The target is a CHAD domain-containing protein from Spirosoma.

Target sequence: MTPYECVLSKKLTQAIELTDNLSTLVKSIGNKTVDEEPILQALIRQIEATNQQFDNQLLRYRDLYEKRMRLSNGTDGCIKQLTDKLWEDIDYQFKDGTLTNDLIKSLHRKINRLPLHTFPIDKRKPVLHKDVRLHEDTYALLGRYFSWLVDLLPMINFTPVRSAYCLHELRLRASQFNALSQQAMVESEKLRSMQFAQNQLYKQLNQAMSVARGRLQLYKREAQRTIK

Starting minibinder: MAEALRRLFKGDPDDRREMFRLLIKMYDALKDDPEFQKFAKLFMKLFDSDDPPDEDDLREVFKLFDAVLEKFEKLEAERRRR

Here is the predicted structure of the unmutated complex.
């Protein structure tokens, strides 16, 4: 359990204990209604459901993110590897400093310089959605630059050395990567929305717990006066 | 015209391919023209940069693009009459 998970788990545990204490007190005072109890119970149930949904969404987003990482760098046929091989062939064949050669050279440099980060969410810390968006934008740029590179290839009469570098296969790879990256972006936005909802529920829980603690203390004083 | 150049950076595939095709045709026709050389230098500065483009540079590159496109269209009209 991480330090951040530990804090959230403790708050939920405290809310459950407070609800149990209120329930016990309600029974001891002969069916008098305590409005704070059902409010706490509803919030606890909502938070538990929201936490489960968030955890499931995090796993889904991580899976997509890691698939995209493998397509980007470090595996056979990844975009960075394909781009290096294509540039080697193009630089050898077309060294006259044409505008097309300059554009492809620029795209090769852009693809290689992109800082492709590992999965940005650590449950030990609050999720920094600005960082998540930065990483998503970086992968979207990779897909964009590769698509631009592939669009330029037929304009230079490029002759591929290997069948994996035929225009059809390269266009397919670009399309598959961009679809995966778009899906990852969508799932990251769902995760952001879920965390916002989670945070709002914990705010409401803190407020409800504060009121309930005050009520419990008042009733304990009254119970002590009755015993005297 | 300026809108077409902005579309290149937004990544609409059909507009992007047409813009690249146009740029290459303009290069083939105008590579020795001083105004095209100025355009190409500024365009490649902006294309190569990872930073958001400076507003003044964007205005200048669009102004140069319009001027170079007019020269290119004039040359193409002359070629059709032959």
């Amino acid at each position: 359990m991480t330090p951040y998970e530990c804090v959230l788990s403790k708050k939920l545990t405290q809310a459950i204990e407070l609800t149990d204490n209120l329930s016990t007190l309600v029974k001891s005072i002969g069916n008098k209604t305590v409005d704070e109890e059902p409010i706490l119970q509803a919030l606890i149930r909502q938070i538990e459901a929201t936490n489960q949904q968030f955890d499931n969404q995090l796993l889904r987003y991580r899976d997509l993110y890691e698939k995209r990482m493998r397509l980007s760098n470090g595996t056979d046929g990844c975009i960075k590897q394909l781009t290096d091989k294509l540039w080697e062939d193009i630089d050898y064949q077309f060294k006259d400093g044409t505008l097309t050669n300059d554009l492809i050279k620029s795209l090769h440099r852009k693809i290689n310089r992109l800082p492709l980060h590992t999965f940005p969410i650590d449950k030990r810390k609050p999720v920094l959605h600005k960082d998540v968006r930065l990483h998503e934008d970086t992968y979207a740029l990779l897909g964009r630059y590769f698509s631009w590179l592939v669009d330029l290839l037929p304009m230079i009469n490029f002759t591929p050395v290997r069948s994996a570098y035929c225009l059809h296969e390269l266009r397919l790879r670009a399309s598959q990567f961009n679809a995966l990256s778009q899906q990852a972006m969508v799932e990251s936005e769902k995760l952001r929305s879920m965390q916002f909802a989670q945070n709002q529920l914990y705010k409401q829980l803190n407020q409800a717990m504060s009121v309930a603690r005050g009520r419990l203390q008042l009733y304990k004083r009254e119970a002590q006066r009755t015993i005297k | 015209m300026a809108e077409a150049l902005r579309r290149l950076f937004k990544g609409d595939p059909d507009d992007r391919r047409e813009m690249f095709r146009l740029l290459i045709k303009m290069y083939d026709a105008l590579k020795d023209d001083p105004e095209f050389q100025k355009f190409a230098k500024l365009f490649m500065k902006l294309f190569d940069s990872d930073d958001p483009p400076d507003e003044d540079d964007l205005r200048e590159v669009f102004k140069l693009f319009d001027a170079v496109l007019e020269k290119f269209e004039k040359l193409e009209a002359e070629r059709r009459r032959r």

All structures and changes in binding here are computed, not measured.

## Trial 1: Lys10, Phe20, Arg21

With binder substitutions lysine 10 to glutamine, phenylalanine 20 to leucine and arginine 21 to asparagine, predicted binding gets worse than the starting reference. The variant cannot be placed reliably. On helix 2, Phe20 rests against target Leu103, Trp148, Asp151, Leu152 and Met155, and Arg21 against Met155, so shorter replacements may underfill this greasy patch. Binder Lys10 only grazes the target.

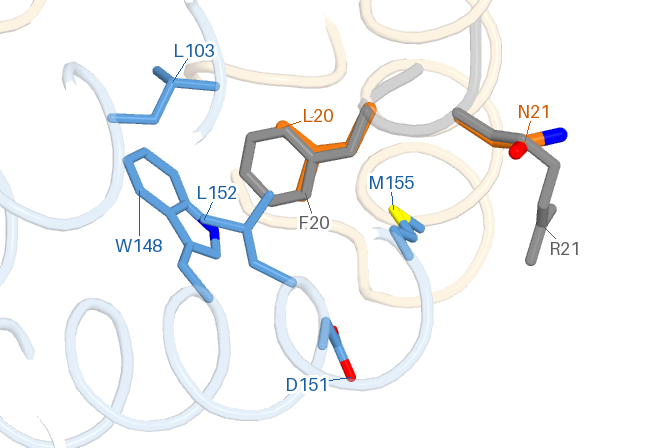
Phenylalanine 20 to leucine and arginine 21 to asparagine by target Leu103, Trp148 and Met155, with old side chains gray, new ones orange and target residues blue. Only one of the repeated predictions is pictured each time, with dashes for its possible hydrogen bonds; the text counts only contacts that most of the models share.

## Trial 2: Arg16, Ala40, Ala67

Model output for arginine 16 to tyrosine, alanine 40 to arginine and alanine 67 to valine: greatly improved binding. Position 40, on helix 3, previously has no lasting contact. Arginine reaches the target's Gly97 and Thr98 backbone with hydrogen bonds, lies against Leu99 and forms a salt bridge with Asp102. Tyr16 still touches target Trp148 but gives up arginine's bridge to Asp151, while Val67 stays off the interface. Arg40 looks the likeliest contributor, though it is not isolated. This becomes the reference.

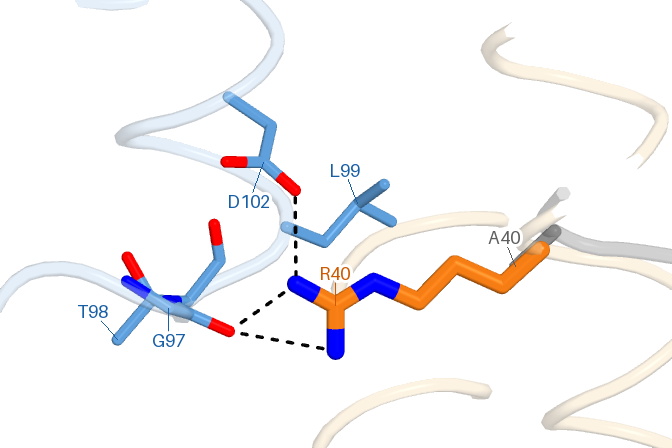
Alanine 40 to arginine, with target Gly97, Thr98, Leu99 and Asp102.

## Trial 3: Arg17, Asp48

The form carrying arginine 17 to proline and aspartate 48 to serine is predicted to grip the target far less tightly. Pro17 still touches target Asp151, but proline lacks a backbone NH and may distort helix 2. Ser48, ending helix 3, keeps the hydrogen bond to target Ser106 but loses the backbone bond to Lys110.

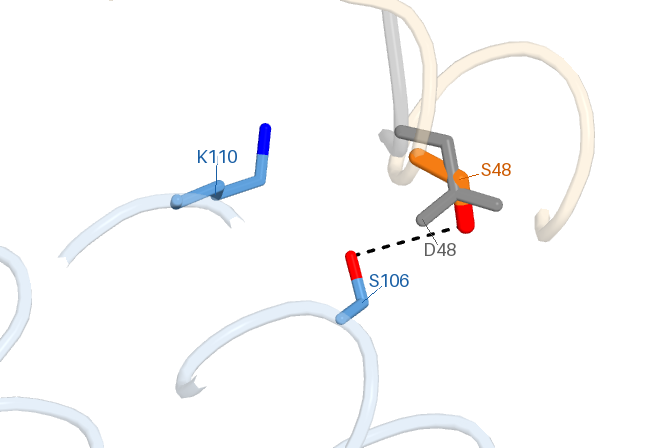
Aspartate 48 to serine, with target Ser106 and Lys110.

## Trial 4: Gly11, Phe47, Asp50

For glycine 11 to tryptophan, phenylalanine 47 to lysine and aspartate 50 to glutamine, computed affinity falls sharply, with no dependable bound structure. Phe47 normally nestles among target Leu103, Ser106, Leu107 and Trp148, a largely nonpolar site ill suited to lysine. Gln50 cannot reproduce aspartate's salt bridges to target Lys110 and Arg113, and tryptophan may crowd the loop where Gly11's backbone bonds to target Arg144.

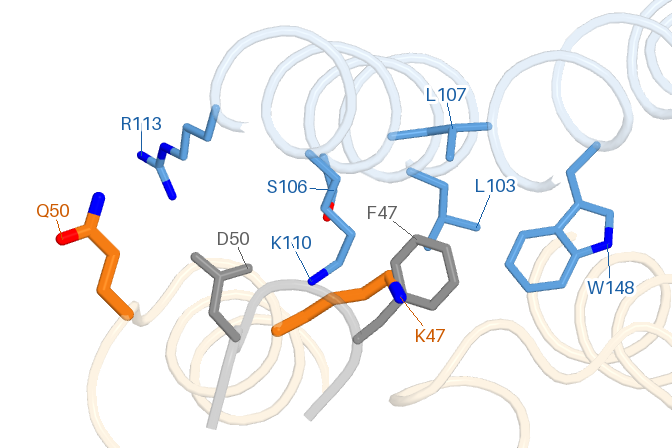
Phenylalanine 47 to lysine and aspartate 50 to glutamine, with target Leu103, Leu107, Lys110, Arg113 and Trp148.

## Trial 5: Lys25, Asp48

Lysine 25 to glycine with aspartate 48 to serine is likely a setback. Ser48 again keeps target Ser106 and drops the backbone bond to Lys110. Position 25 has no steady contact either way, but glycine may loosen helix 2. A new hydrogen bond from Tyr16 to target Asp151 apparently does not compensate.

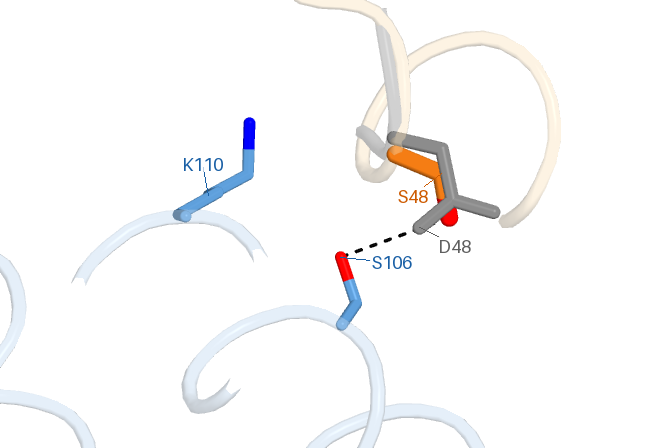
Aspartate 48 to serine, beside target Ser106 and Lys110.

## Trial 6: Arg40, Asp48

When it comes to arginine 40 to phenylalanine and aspartate 48 to isoleucine, predicted binding gets much worse, and the model finds no convincing placement. Phenylalanine cannot supply arginine's bonds to target Gly97, Thr98 and Asp102, nor can isoleucine's side chain bond to target Ser106. Both sites probably favor polar groups.

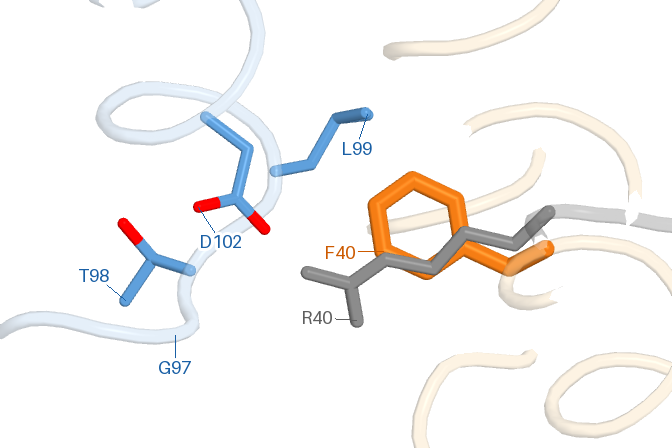
Arginine 40 to phenylalanine, with target Gly97, Thr98, Leu99 and Asp102.

## Trial 7: Leu8, Phe36, Arg59

Model output for leucine 8 to valine, phenylalanine 36 to tyrosine and arginine 59 to glutamate: impaired binding. Leu8, on helix 1, leans on target Trp148, which the shorter valine hardly reaches, a plausible cost. Tyr36 merely brushes target Leu99, and position 59 stays off the interface.

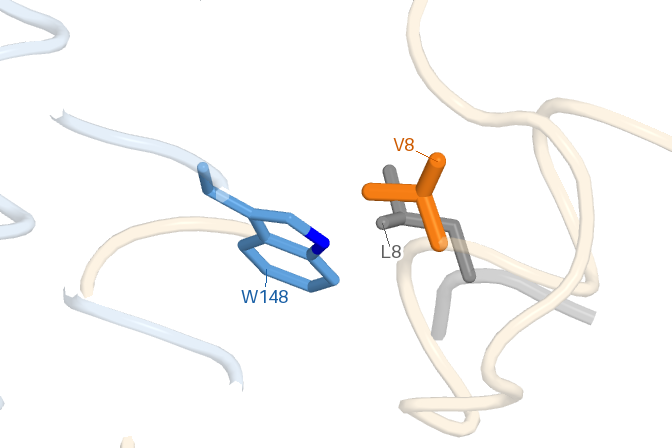
Leucine 8 to valine, with target Trp148.

## Trial 8: Phe20, Asp48

The form with phenylalanine 20 to methionine and aspartate 48 to serine is expected to grip about as tightly as the reference. Flexible, nonpolar Met20 trades target Trp148 for Leu103 while keeping Leu152 and Met155. Binder Leu23 gains target Leu99, but Leu8 and Gly11 lose their contacts, and Ser48 again lacks the bond to target Lys110. Gains and losses may cancel, and the reference stays.

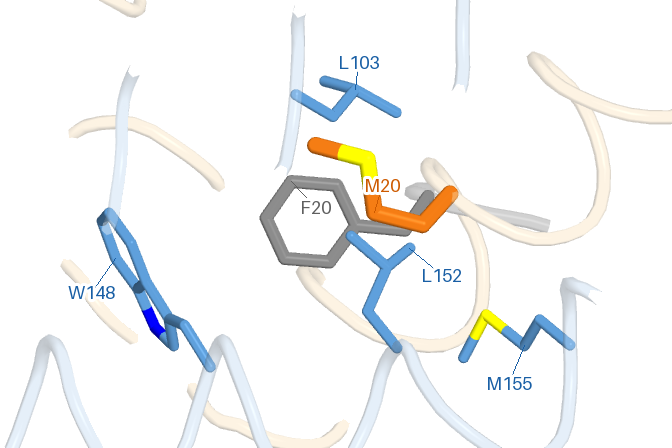
Phenylalanine 20 to methionine, with target Leu103, Trp148, Leu152 and Met155.

## Trial 9: Phe20, Ile24, Arg40

For phenylalanine 20 to lysine, isoleucine 24 to glutamate and arginine 40 to leucine, predicted affinity falls steeply, and no trustworthy complex emerges. Positions 20 and 24 face the hydrophobic surface around target Met155, where burying charges should be costly. Leucine also cannot replace Arg40's bridge to target Asp102.

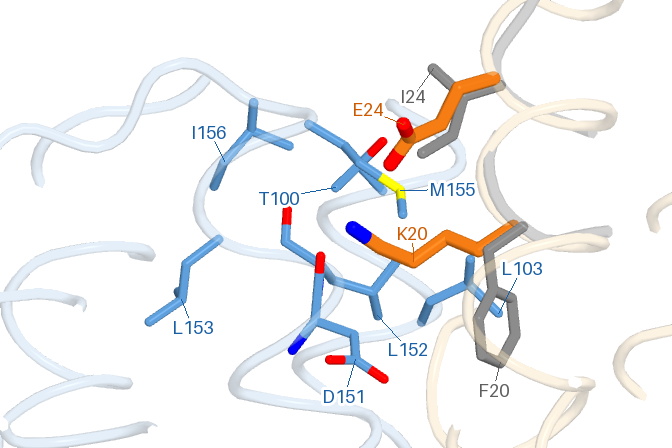
Phenylalanine 20 to lysine and isoleucine 24 to glutamate, overlaid on the earlier design's pose, with target Leu103, Leu152, Met155 and Ile156.

## Trial 10: Tyr16, Tyr27

Tyrosine 16 to leucine with tyrosine 27 to leucine is likely a major setback. Both helix 2 leucines stay in contact, Leu16 with target Trp148 and Leu27 with target Leu99, but Tyr27's contact with target Thr98 disappears. Broad aromatic rings may cover these sites better, though the contact changes look small for such a drop.

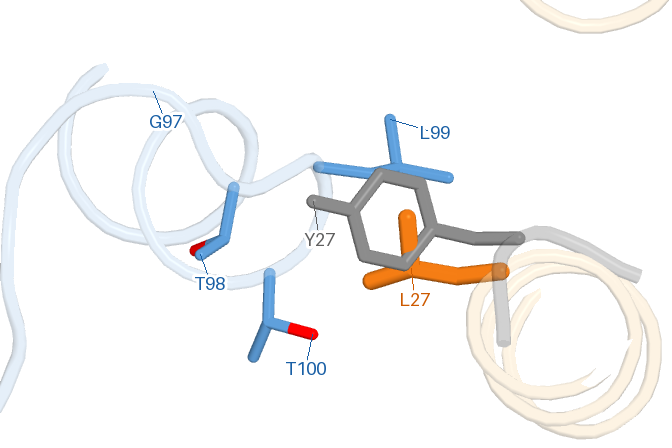
Tyrosine 27 to leucine, with target Thr98 and Leu99.

## Trial 11: Gly11, Tyr27

With glycine 11 to aspartate and tyrosine 27 to threonine, modelled binding gets far worse. Asp11 keeps its backbone bond to target Arg144 and adds a salt bridge, but short Thr27 scarcely reaches target Thr98 and Leu99. Both variants lacking Tyr27 fare badly, suggesting its ring matters, although the loop may also need glycine's flexibility.

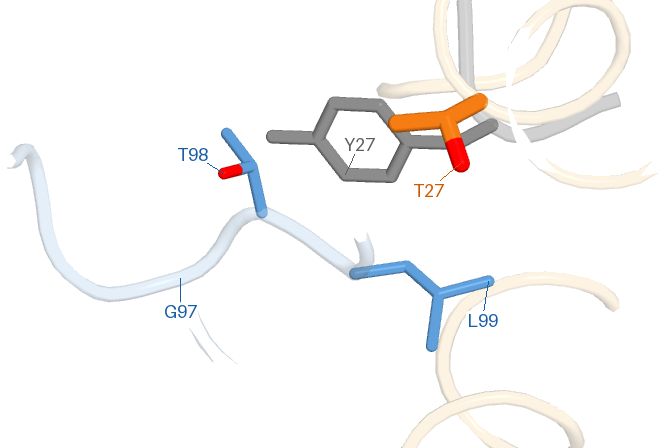
Tyrosine 27 to threonine, with target Gly97, Thr98 and Leu99.

## Trial 12: Pro13, Ile24

Model output for proline 13 to serine and isoleucine 24 to leucine: improved binding. Ile24 touches only target Met155, whereas Leu24 spans Leu99, Met155 and Ile156. Branching farther from the backbone may help it fill this hydrophobic patch. Position 13, at the start of helix 2, shifts from grazing target Arg144 to grazing Trp148. Both substitutions enter the new reference.

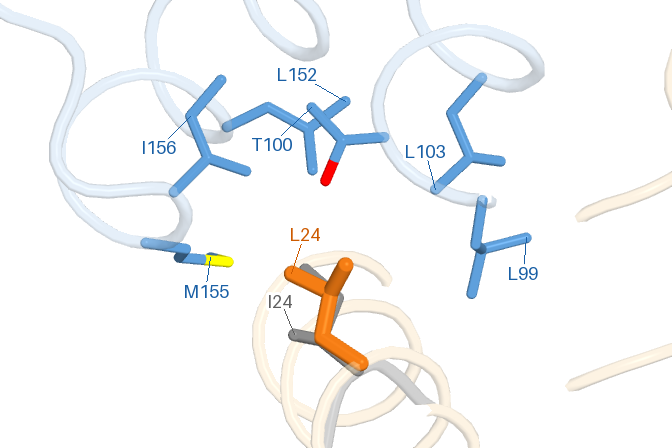
Isoleucine 24 to leucine, with target Leu99, Met155 and Ile156.

## Trial 13: Phe20, Asp48

On this background, the phenylalanine 20 to methionine and aspartate 48 to serine form is predicted to grip about as tightly as the reference. Met20 swaps target Trp148 for Met155, and Ser13 and Tyr16 gain hydrogen bonds to that tryptophan. Ser48 forfeits the salt bridges Asp48 now makes with target Arg109 and Arg113, possibly offsetting a gain. Neither substitution is kept.

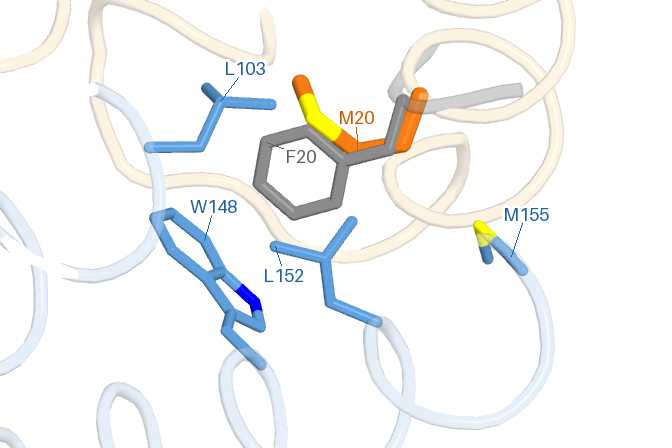
Phenylalanine 20 to methionine, among target Leu103, Trp148, Leu152 and Met155.

## Trial 14: Ser49, Asp50

For serine 49 to tyrosine and aspartate 50 to glutamine, computed affinity falls. Tyr49, like serine, only skims target Lys110, while neutral Gln50 loses the salt bridge to target Arg113. This binder loop faces a basic patch, so the missing negative charge is the likelier cause.

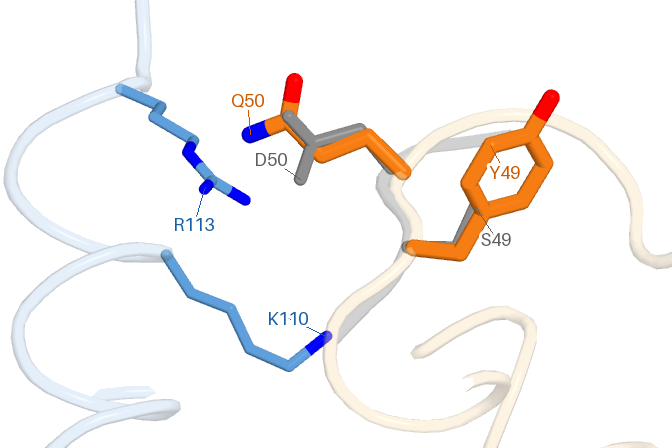
Serine 49 to tyrosine and aspartate 50 to glutamine, with target Lys110 and Arg113.

## Trial 15: Asp15, Phe20

Aspartate 15 to glycine with phenylalanine 20 to methionine is likely an improvement. Met20 again exchanges target Trp148 for Met155, keeping Leu103 and Leu152. Ser13 and Tyr16 hydrogen-bond to target Trp148 and Leu23 meets target Leu99, though Tyr16 leaves target Asp151. With Asp48 retained, a benefit from methionine may now show. Position 15 has no steady contact, but an indirect effect of glycine remains possible. Both substitutions are kept.

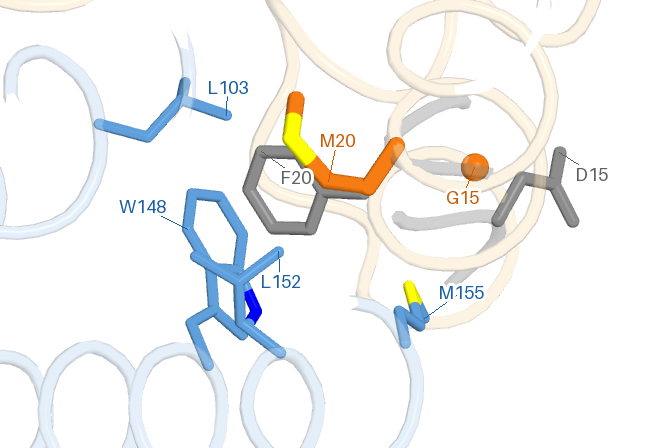
Aspartate 15 to glycine and phenylalanine 20 to methionine, with target Leu103, Trp148, Leu152 and Met155.

## What the target wants

The best design comes from trial 15, with a confidently modelled interface and far better predicted binding than the start.

Final sequence: MAEALRRLFKGDSDGYREMMRLLLKMYDALKDDPEFQKFRKLFMKLFDSDDPPDEDDLREVFKLFDVVLEKFEKLEAERRRR

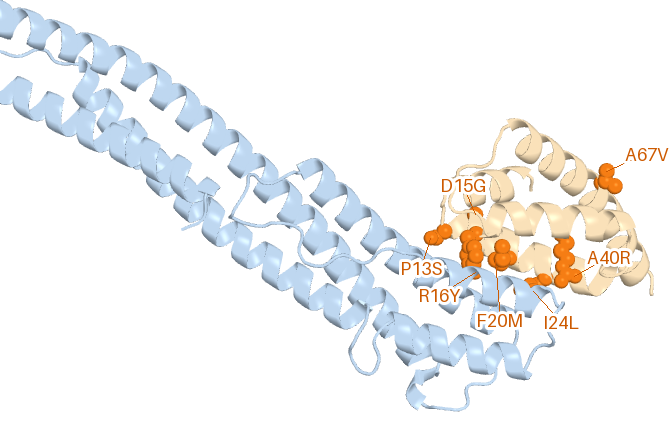
The whole final complex, with the target pale blue, the binder pale orange and side chains that differ from the start as orange spheres.

The predictions favor a hydrophobic center, with binder Met20, Leu23, Leu24, Met44 and Phe47 covering target Leu99, Leu103, Leu107, Leu152, Met155 and Ile156. They also favor large side chains at its rim: Leu8 and Tyr16 on target Trp148, and Tyr27 on target Leu99.

Around that center, they favor complementary charges: binder Arg40 for target Asp102, Arg17 for target Asp151, and Asp48 and Asp50 for target Arg109, Lys110 and Arg113.

Substitutions came in groups, so individual effects are inferred. The patterns to avoid are charges at binder positions 20, 24 or 47, smaller side chains at 8, 16 or 27, loss of charge at 40, 48 or 50, and proline or glycine in the middle of helix 2.